# Changing a minibinder against GTP cyclohydrolase 1

The target was GTP cyclohydrolase 1 from Pseudomonadota, the enzyme that begins bacterial folate synthesis. The site comprised its helical N-terminal region and nearby residues from the middle of the chain.

Target sequence: MKTPKRVVDAYKEFFEGYSQNPDEILSKTFEEVEGYDEMVLIKNIRLESHCEHHIVPILGIAHVAYMPNKRVVGISKLARLVDVYAKRLQIQETLTSQIAETIQRVLDPLGVAVIIDASHQCMTTRGVHKPESSTVTKRMLGVFKDDAEIRSEFMQLIS

Starting minibinder, 75 residues: GDEEEKELERALKELIRILFRSGDEKAKQAVADAILKWYDDSEGMKKALRKIADKYPDVKKAIEKFIDGMDKYEQ

Here is the predicted structure of the unmutated complex.
Amino acid sequence: MKTPKRVVDAYKEFFEGYSQNPDEILSKTFEEVEGYDEMVLIKNIRLESHCEHHIVPILGIAHVAYMPNKRVVGISKLARLVDVYAKRLQIQETLTSQIAETIQRVLDPLGVAVIIDASHQCMTTRGVHKPESSTVTKRMLGVFKDDAEIRSEFMQLIS
Amino acid sequence: GDEEEKELERALKELIRILFRSGDEKAKQAVADAILKWYDDSEGMKKALRKIADKYPDVKKAIEKFIDGMDKYEQ
């Protein structure tokens, strides 16, 4: 009753990701499979984060793919991984790298691709649109870095 | 009321700015852990924050100001 709910709710999303272990989200839920060797992609993951420097919103979309080796996870776990890192104070380049590096570390895939397209200048106001400028950051590992056809397929699927 | 809650929100924002400017990742984690328990146990959170203030002098004043804002809100 005396809890300042508005303040708690406003800042919960800035810190919620610090209470969760990103590696464990994947490492406790992956399964080992035989024979699946096609790209796994989840696209259009909406994200909301906040800039470490000025605590302003970072609003955007993440696209996350990996090329399985032995380990796969449920698609919802990739979206949850994005949320864990996004619900911290962030730098967009760091956010992009953290997601990709966690997938690489835990799933040991043949490759990882992460693209984030987000606005840093947007202030949500009643009845107005977000600024049109955005920043695109990417991290390509393994076959997504080394094989232009795989990278091109990824880019076409998220367009 | 509303005025005390707004002042508390400002104090929390200022604590966060000072904390993240410090660059101390252990302090960031400790404060985050304490704030996330606020909904269930405000006195426990204050106790945890005071321990953090004793351990991390660079954020001590900001923590104390935030706790003072909580005490005023709770009156």
């Amino acid at each position: 009753m005396k809890t300042p709910k508005r303040v708690v709710d406003a800042y919960k999303e800035f810190f919620e990701g610090y209470s969760q272990n990103p590696d464990e989200i994947l490492s406790k839920t992956f399964e080992e499979v035989e024979g699946y060797d096609e790209m796994v992609l989840i696209k259009n993951i909406r994200l909301e984060s906040h800039c470490e420097h000025h605590i302003v919103p970072i609003l955007g979309i993440a696209h996350v793919a990996y090329m399985p080796n032995k380990r796969v996870v449920g698609i919802s776990k990739l979206a949850r991984l994005v949320d864990v890192y996004a619900k911290r104070l962030q730098i967009q380049e760091t956010l992009t790298s953290q997601i990709a590096e966690t997938i690489q570390r835990v799933l040991d895939p043949l490759g990882v691709a992460v693209i984030i397209d987000a606005s840093h200048q947007c202030m949500t106001t009643r009845g107005v649109h977000k600024p049109e400028s955005s920043t695109v950051t990417k991290r390509m590992l393994g076959v997504f870095k080394d094989d232009a056809e795989i990278r091109s397929e990824f880019m076409q699927l998220i367009s | 009321g509303d005025e005390e809650e707004k002042e508390l929100e400002r104090a929390l924002k200022e604590l966060i700015r000072i904390l993240f400017r410090s660059g101390d990742e252990k302090a960031k984690q400790a404060v985050a852990d304490a704030i996330l328990k606020w909904y269930d146990d405000s006195e426990g959170m204050k106790k945890a924050l005071r321990k953090i203030a004793d351990k991390y002098p660079d954020v001590k004043k900001a923590i104390e100001k935030f706790i003072d804002g909580m005490d005023k809100y709770e009156q």

All structures and binding outcomes were computed, and none was measured in the lab. Each round changed the template, meaning the best binder so far.

Round 1. Phe20Ala and Tyr73Leu replaced aromatic residues in helices 1 and 4 of the starting binder, which had no reliable placement on the target. In silico, the pair left affinity about the same, and neither change was kept. Ala20 lay against target Glu52 and Leu89, and Leu73 against target Pro4, but these contacts brought no clear benefit.

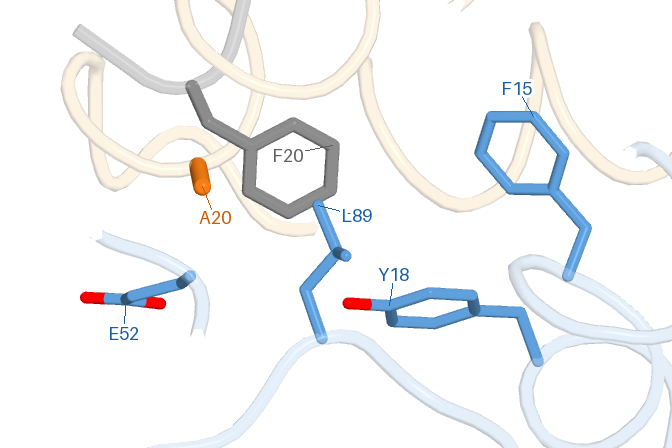
Phe20Ala near target Phe15, Tyr18, Glu52 and Leu89, with the old side chain gray, the new one orange and target residues blue. Each close-up shows one of several predicted models, with close polar atoms joined by dashes; the description keeps to bonds found in a majority of the models.

Round 2. Ile16Ala and Phe20Trp shrank one helix 1 side chain and enlarged another, neither with dependable earlier contacts. Benchmarked against the template, the variant ranked higher for predicted binding and replaced it. Ala16 nestled against target Phe14 and Phe15. Trp20 touched target His50, Cys51, Glu52, Ile55, Leu89 and Gln90, and hydrogen-bonded to the Gln90 backbone. Alanine may have let the helix approach while the indole covered more surface, though their effects were not separated.

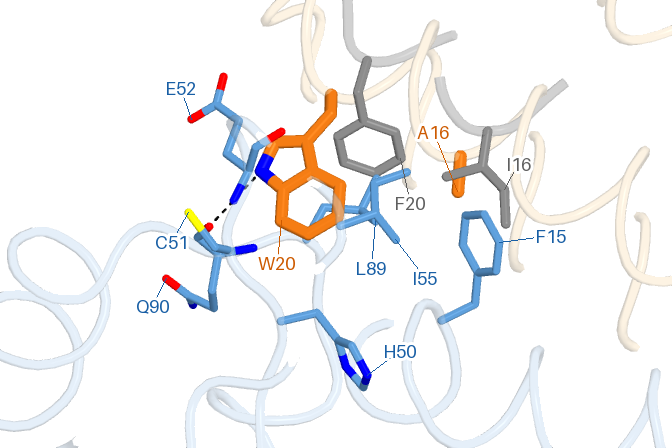
Phe20Trp and Ile16Ala with target Phe15, His50, Cys51, Glu52, Ile55, Leu89 and Gln90.

Round 3. Arg17Ala and Tyr73Gln changed residues resting on target Ile55 and Pro4, respectively. The modelled interaction roughly kept the strength of the template, which stayed in place. Ala17 only grazed target Ile55, Gln73 still met target Pro4, and binder Trp20 lost target His50 and Ile55. Neither replaced side chain seemed essential in this pose.

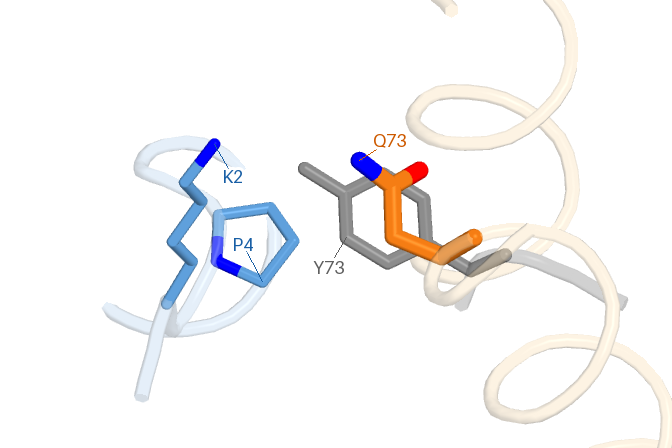
Tyr73Gln beside target Lys2 and Pro4.

Round 4. Asp2Gly, Arg17Lys and Leu36Pro altered a salt bridge to target Arg6 and contacts with target Ile55 and Tyr11, respectively. In silico, they lowered affinity sharply and were dropped. The binder could no longer be placed reliably. Proline lacks the amide hydrogen that helices depend on, so damage to helix 2 was a plausible cause.

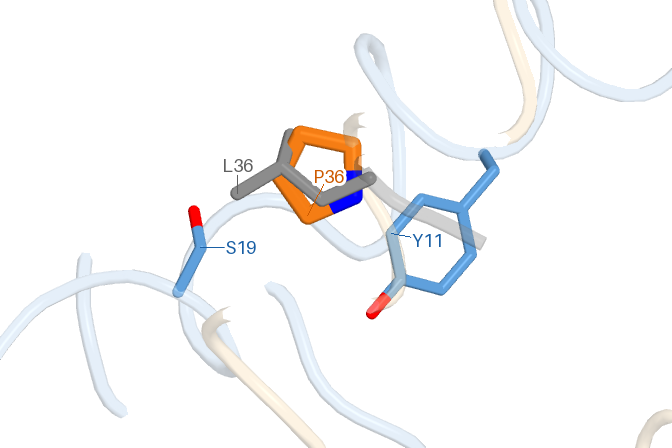
Leu36Pro near target Tyr11 and Ser19.

Round 5. Trp20Arg replaced the indole lying across target Glu52, Leu89 and their neighbors, while Tyr39Thr changed a loop residue with no stable partner. The variant ranked far higher for predicted binding and became the template. In a shifted pose, Arg20 formed a salt bridge with target Glu52, touched target Leu89 and Ile91, and hydrogen-bonded through its backbone to target Tyr18. Thr39 just brushed target Lys5, Val8 and Asp9. Binder Glu5, Leu8 and Glu9 gained target Val7, Pro4 and Tyr11, respectively. Charge pairing, the reseated helix or both could have helped.

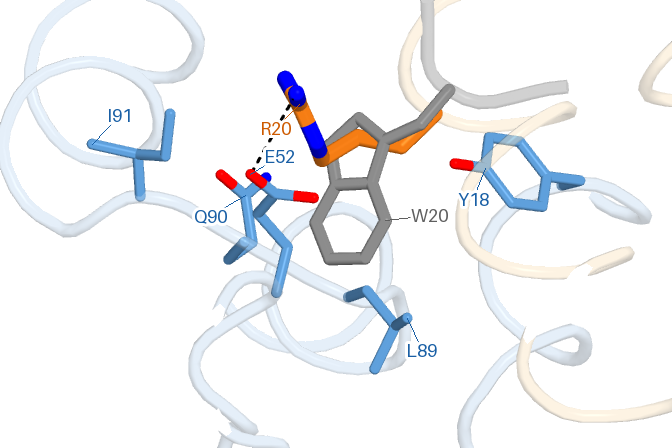
Trp20Arg with target Tyr18, Glu52, Leu89, Gln90 and Ile91, the old binder overlaid on the new pose.

Round 6. Lys13Leu and Arg17Lys changed helix 1. Lys13 had touched target Tyr11 and Ile55, while Arg17 had met Ile55 and hydrogen-bonded to the target backbone at Glu52 and His53. The modelled interaction lost strength against the template, which was retained. Leu13 added target Phe14, and Lys17 touched target Glu52 and Leu89 without those hydrogen bonds. Lysine's single amine probably could not replace arginine's several donors.

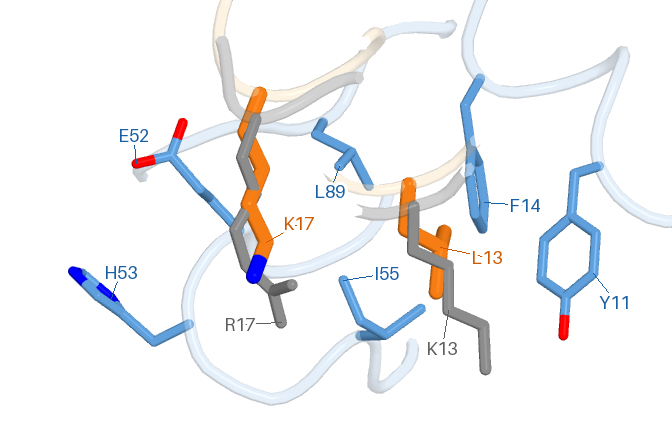
Lys13Leu and Arg17Lys with target Tyr11, Phe14, Glu52, His53, Ile55 and Leu89.

Round 7. Arg17Asn shortened the same backbone-binding residue, and Tyr73Ile replaced a ring lying on target Lys2, Thr3 and Pro4. In silico, affinity fell steeply, and both changes were discarded. The binder shifted, with Asn17 keeping only target Ile55 and Ile73 finding no lasting contact. Shorter reach at both ends of the site may have been responsible.

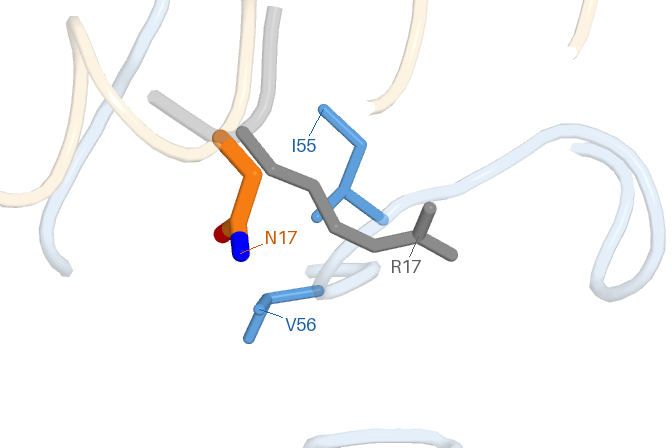
Arg17Asn near target Ile55 and Val56, the old binder overlaid on the new pose.

Round 8. Lys13Leu, Ala16Phe and Arg20Ala changed successive turns of helix 1. Lys13 had met target Tyr11 and Ile55, Ala16 had faced target Phe14, Phe15 and Leu89, and Arg20 had paired with target Glu52. Against the template, the variant ranked far lower for predicted binding and was dropped. No trustworthy pose emerged. Phenylalanine may have overcrowded alanine's space, compounding the loss of the salt bridge.

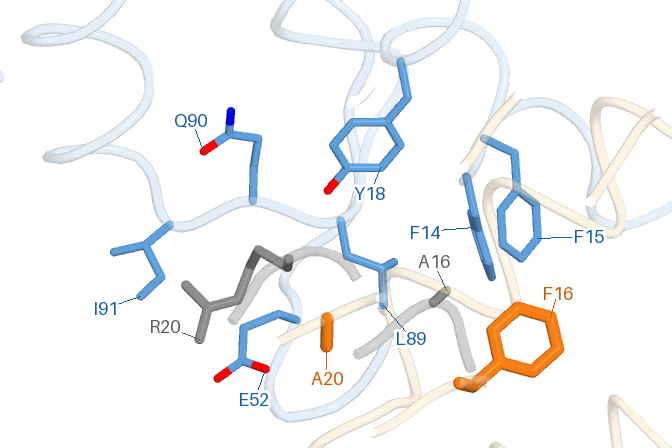
Arg20Ala and Ala16Phe overlaid on the earlier pose, with target residues including Phe14, Phe15, Glu52 and Leu89.

Round 9. Glu9Lys, Asp33Gln and Tyr73Leu replaced, respectively, the hydrogen-bond partners of target Tyr11 and Ser19 and the ring on the target's N-terminus. The modelled interaction lost much of its strength, so the template stood. The pose moved: Lys9 skimmed target Arg6, Gln33 had no regular partner, and Leu73 kept only target Pro4. Lost hydrogen bonds and a positive charge near that arginine were both plausible costs.

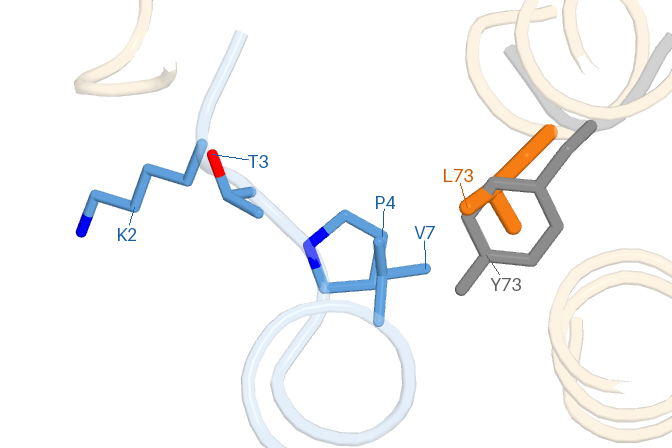
Tyr73Leu with target Lys2, Thr3, Pro4 and Val7.

Round 10. Leu19Ile, Leu36Lys and Met70Ile changed three hydrophobic residues. Leu19 had covered target Phe15 and Tyr18, Leu36 target Lys12 and Glu16, and Met70 target Pro4. In silico, the set lowered affinity and was not kept. Ile19 retained only target Tyr18, Lys36 moved to target Tyr11, and Ile70 lost steady contact. Beta-branched isoleucine perhaps fitted these surfaces less well, and the lysine gained no salt bridge in compensation.

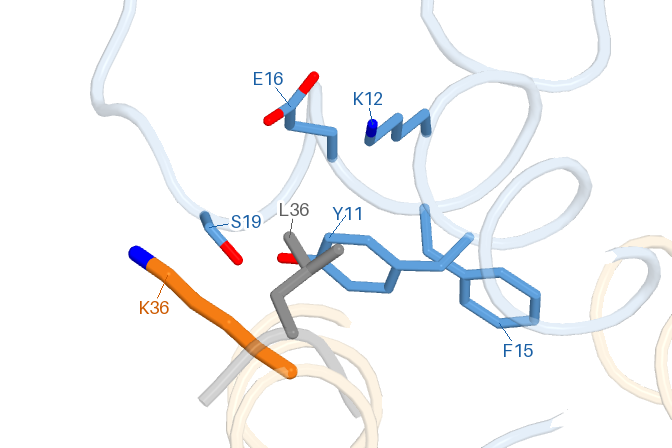
Leu36Lys with target Tyr11, Lys12, Phe15, Glu16 and Ser19.

Round 11. Ala16Arg and Ile35Asp introduced charges in helices 1 and 2, where both old residues had touched target Phe15. The variant ranked far below the template for predicted binding and was set aside. Its placement was uncertain, but burying charges against an aromatic patch was probably costly, as was added bulk at binder position 16.

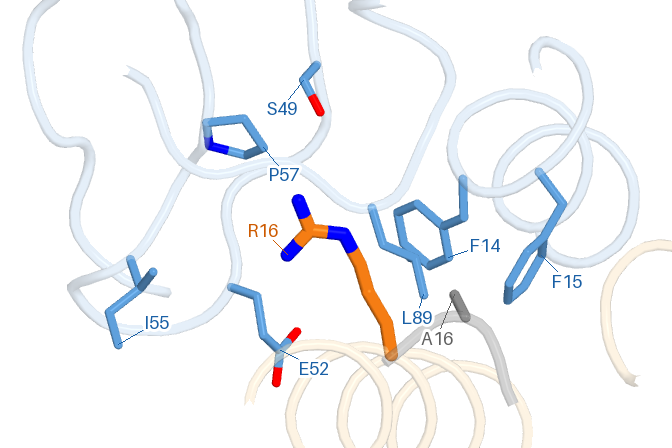
Ala16Arg among target residues including Phe14, Phe15, Glu52, Ile55 and Leu89.

Round 12. Glu5Leu and Arg17Ser changed the helix 1 residues contacting target Val7 and the target's Glu52–His53 backbone. The modelled interaction was much weaker than the template's, and neither change advanced. Leu5 moved to target Thr3, Ser17 made no consistent contact, and binder Asp40 lost its salt bridge to target Lys5. Serine was likely too short to reach the loop.

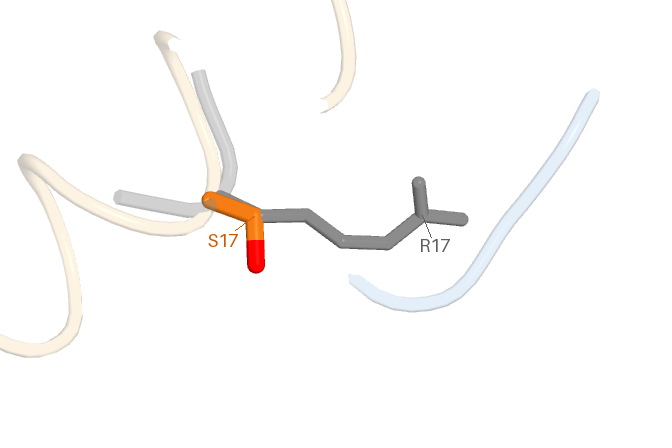
Arg17Ser, the old binder overlaid on the new pose, with no target residue near enough to draw.

Round 13. Arg20Ala came with Ala27Glu and Lys28Tyr in helix 2. Arg20 had bridged to target Glu52, Ala27 had no stable partner, and Lys28 had leaned on target Tyr18. In silico, affinity dropped greatly, leaving the template unchanged. In a displaced pose, Ala20 touched target Glu52 and Leu89, Glu27 stayed unengaged, and Tyr28 kept target Tyr18. Losing the salt bridge and the reach to target Ile91 may have loosened helix 1.

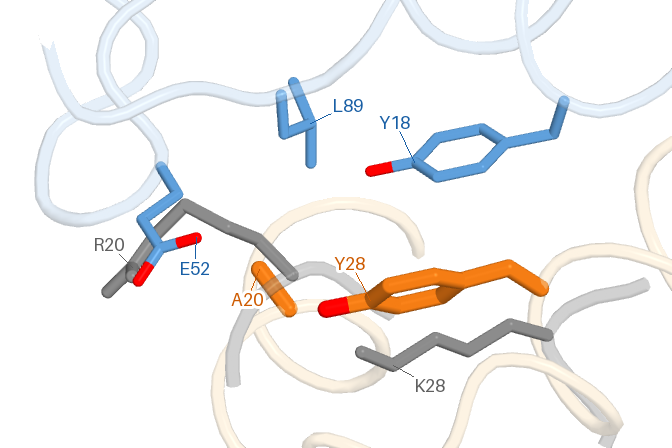
Arg20Ala and Lys28Tyr with target Tyr18, Glu52 and Leu89, the old binder overlaid on the new pose.

Round 14. Arg10Lys and Ile18Val changed helix 1 residues without lasting target contacts, while Arg20Phe replaced the salt-bridge partner of target Glu52. The variant ranked higher for predicted binding and became the template. Phe20 kept the backbone hydrogen bond to target Tyr18 and spread over target Glu52, Leu89, Gln90, Ile91 and Thr94. Binder Gln29 gained a hydrogen bond to the target's Ser19 backbone. Broader packing apparently outweighed the salt bridge, although the other changes may have contributed indirectly.

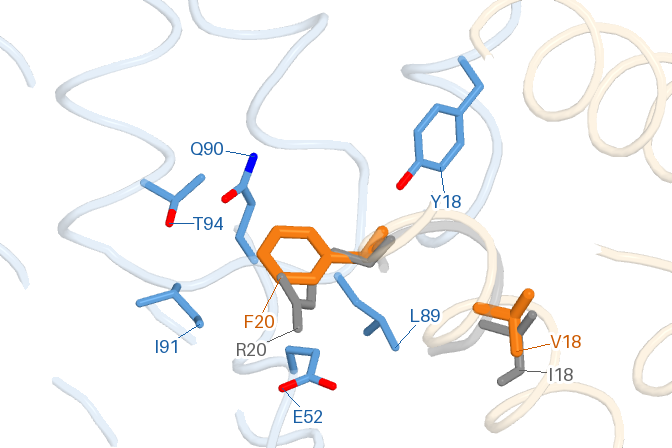
Arg20Phe and Ile18Val with target Tyr18, Glu52, Leu89, Gln90, Ile91 and Thr94.

Round 15. Arg17Leu, Asp33His and Leu36Arg replaced residues that had engaged the target's Glu52–His53 backbone, its Ser19, and its Lys12 and Glu16, respectively. The modelled interaction lost strength against the template, and the changes were dropped. As the pose shifted, Leu17 met target Glu52, Ile55 and Leu89, His33 disengaged, and Arg36 lay on target Tyr11. Hydrophobic contact seemingly did not repay the missing hydrogen bonds.

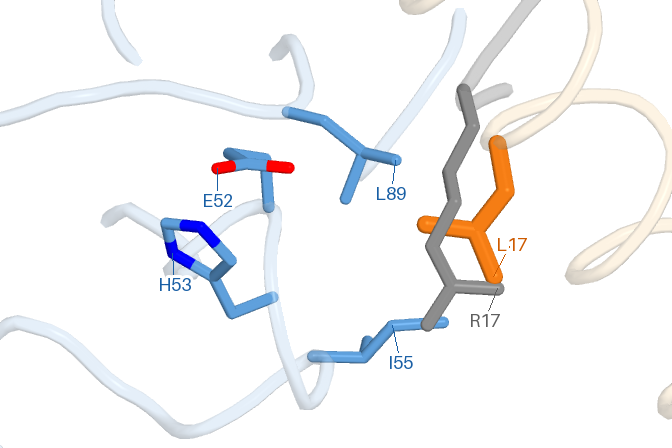
Arg17Leu with target Glu52, His53, Ile55 and Leu89.

Round 16. Glu9Val and Lys13Met changed two neighbors of target Tyr11, and Ser42Leu changed a helix 3 residue on target Pro4. In silico, they lowered affinity substantially and were not kept. Val9 met target Arg6 and Val7, Met13 target Phe14 and Ile55, and Leu42 target Met1. The more hydrophobic side chains may have encouraged the accompanying shift, in which binder Arg17 lost its hydrogen bond to target Glu52.

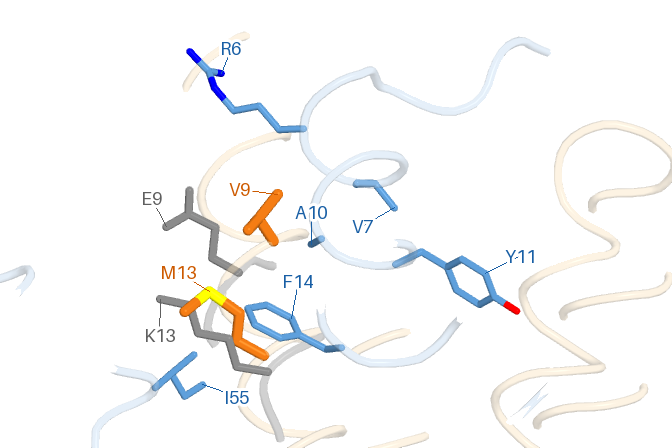
Lys13Met and Glu9Val with target Arg6, Val7, Ala10, Tyr11, Phe14 and Ile55.

The best design came from round 14 and ranked far above the start for predicted binding, with a confidently modelled interface. It carried Arg10Lys, Ile16Ala, Ile18Val and Tyr39Thr. Position 20 had returned to phenylalanine, so the net gain lay with these four changes, of which only Ala16 made steady target contact.

Final sequence: GDEEEKELEKALKELARVLFRSGDEKAKQAVADAILKWTDDSEGMKKALRKIADKYPDVKKAIEKFIDGMDKYEQ

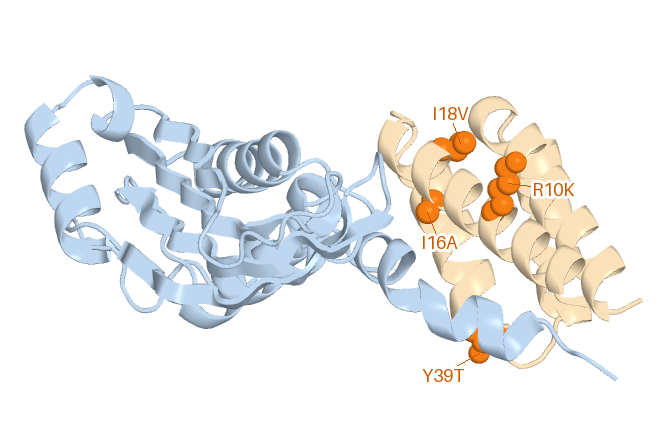
The final complex, with the target pale blue, the binder pale orange and side chains differing from the start as orange spheres.

The predictions favored an interface carried by binder helix 1: a small Ala16 against target Phe14, Phe15 and Leu89, Arg17 donating hydrogen bonds to the target's Glu52–His53 backbone, and a large residue at position 20, phenylalanine in the best design, reaching target Leu89 and Ile91. Hydrophobic Leu12, Leu19 and Ile35 surrounded target Phe15, while Met70 and Tyr73 covered target Pro4. Polar Glu9 and Lys13 were favored beside target Tyr11, as was Asp33 beside target Ser19. Although changes were always tested in groups, the predictions argued against bulk at binder position 16, charges facing target Phe15, proline in helix 2, alanine at position 20, and replacing Arg17 once it had engaged the target backbone.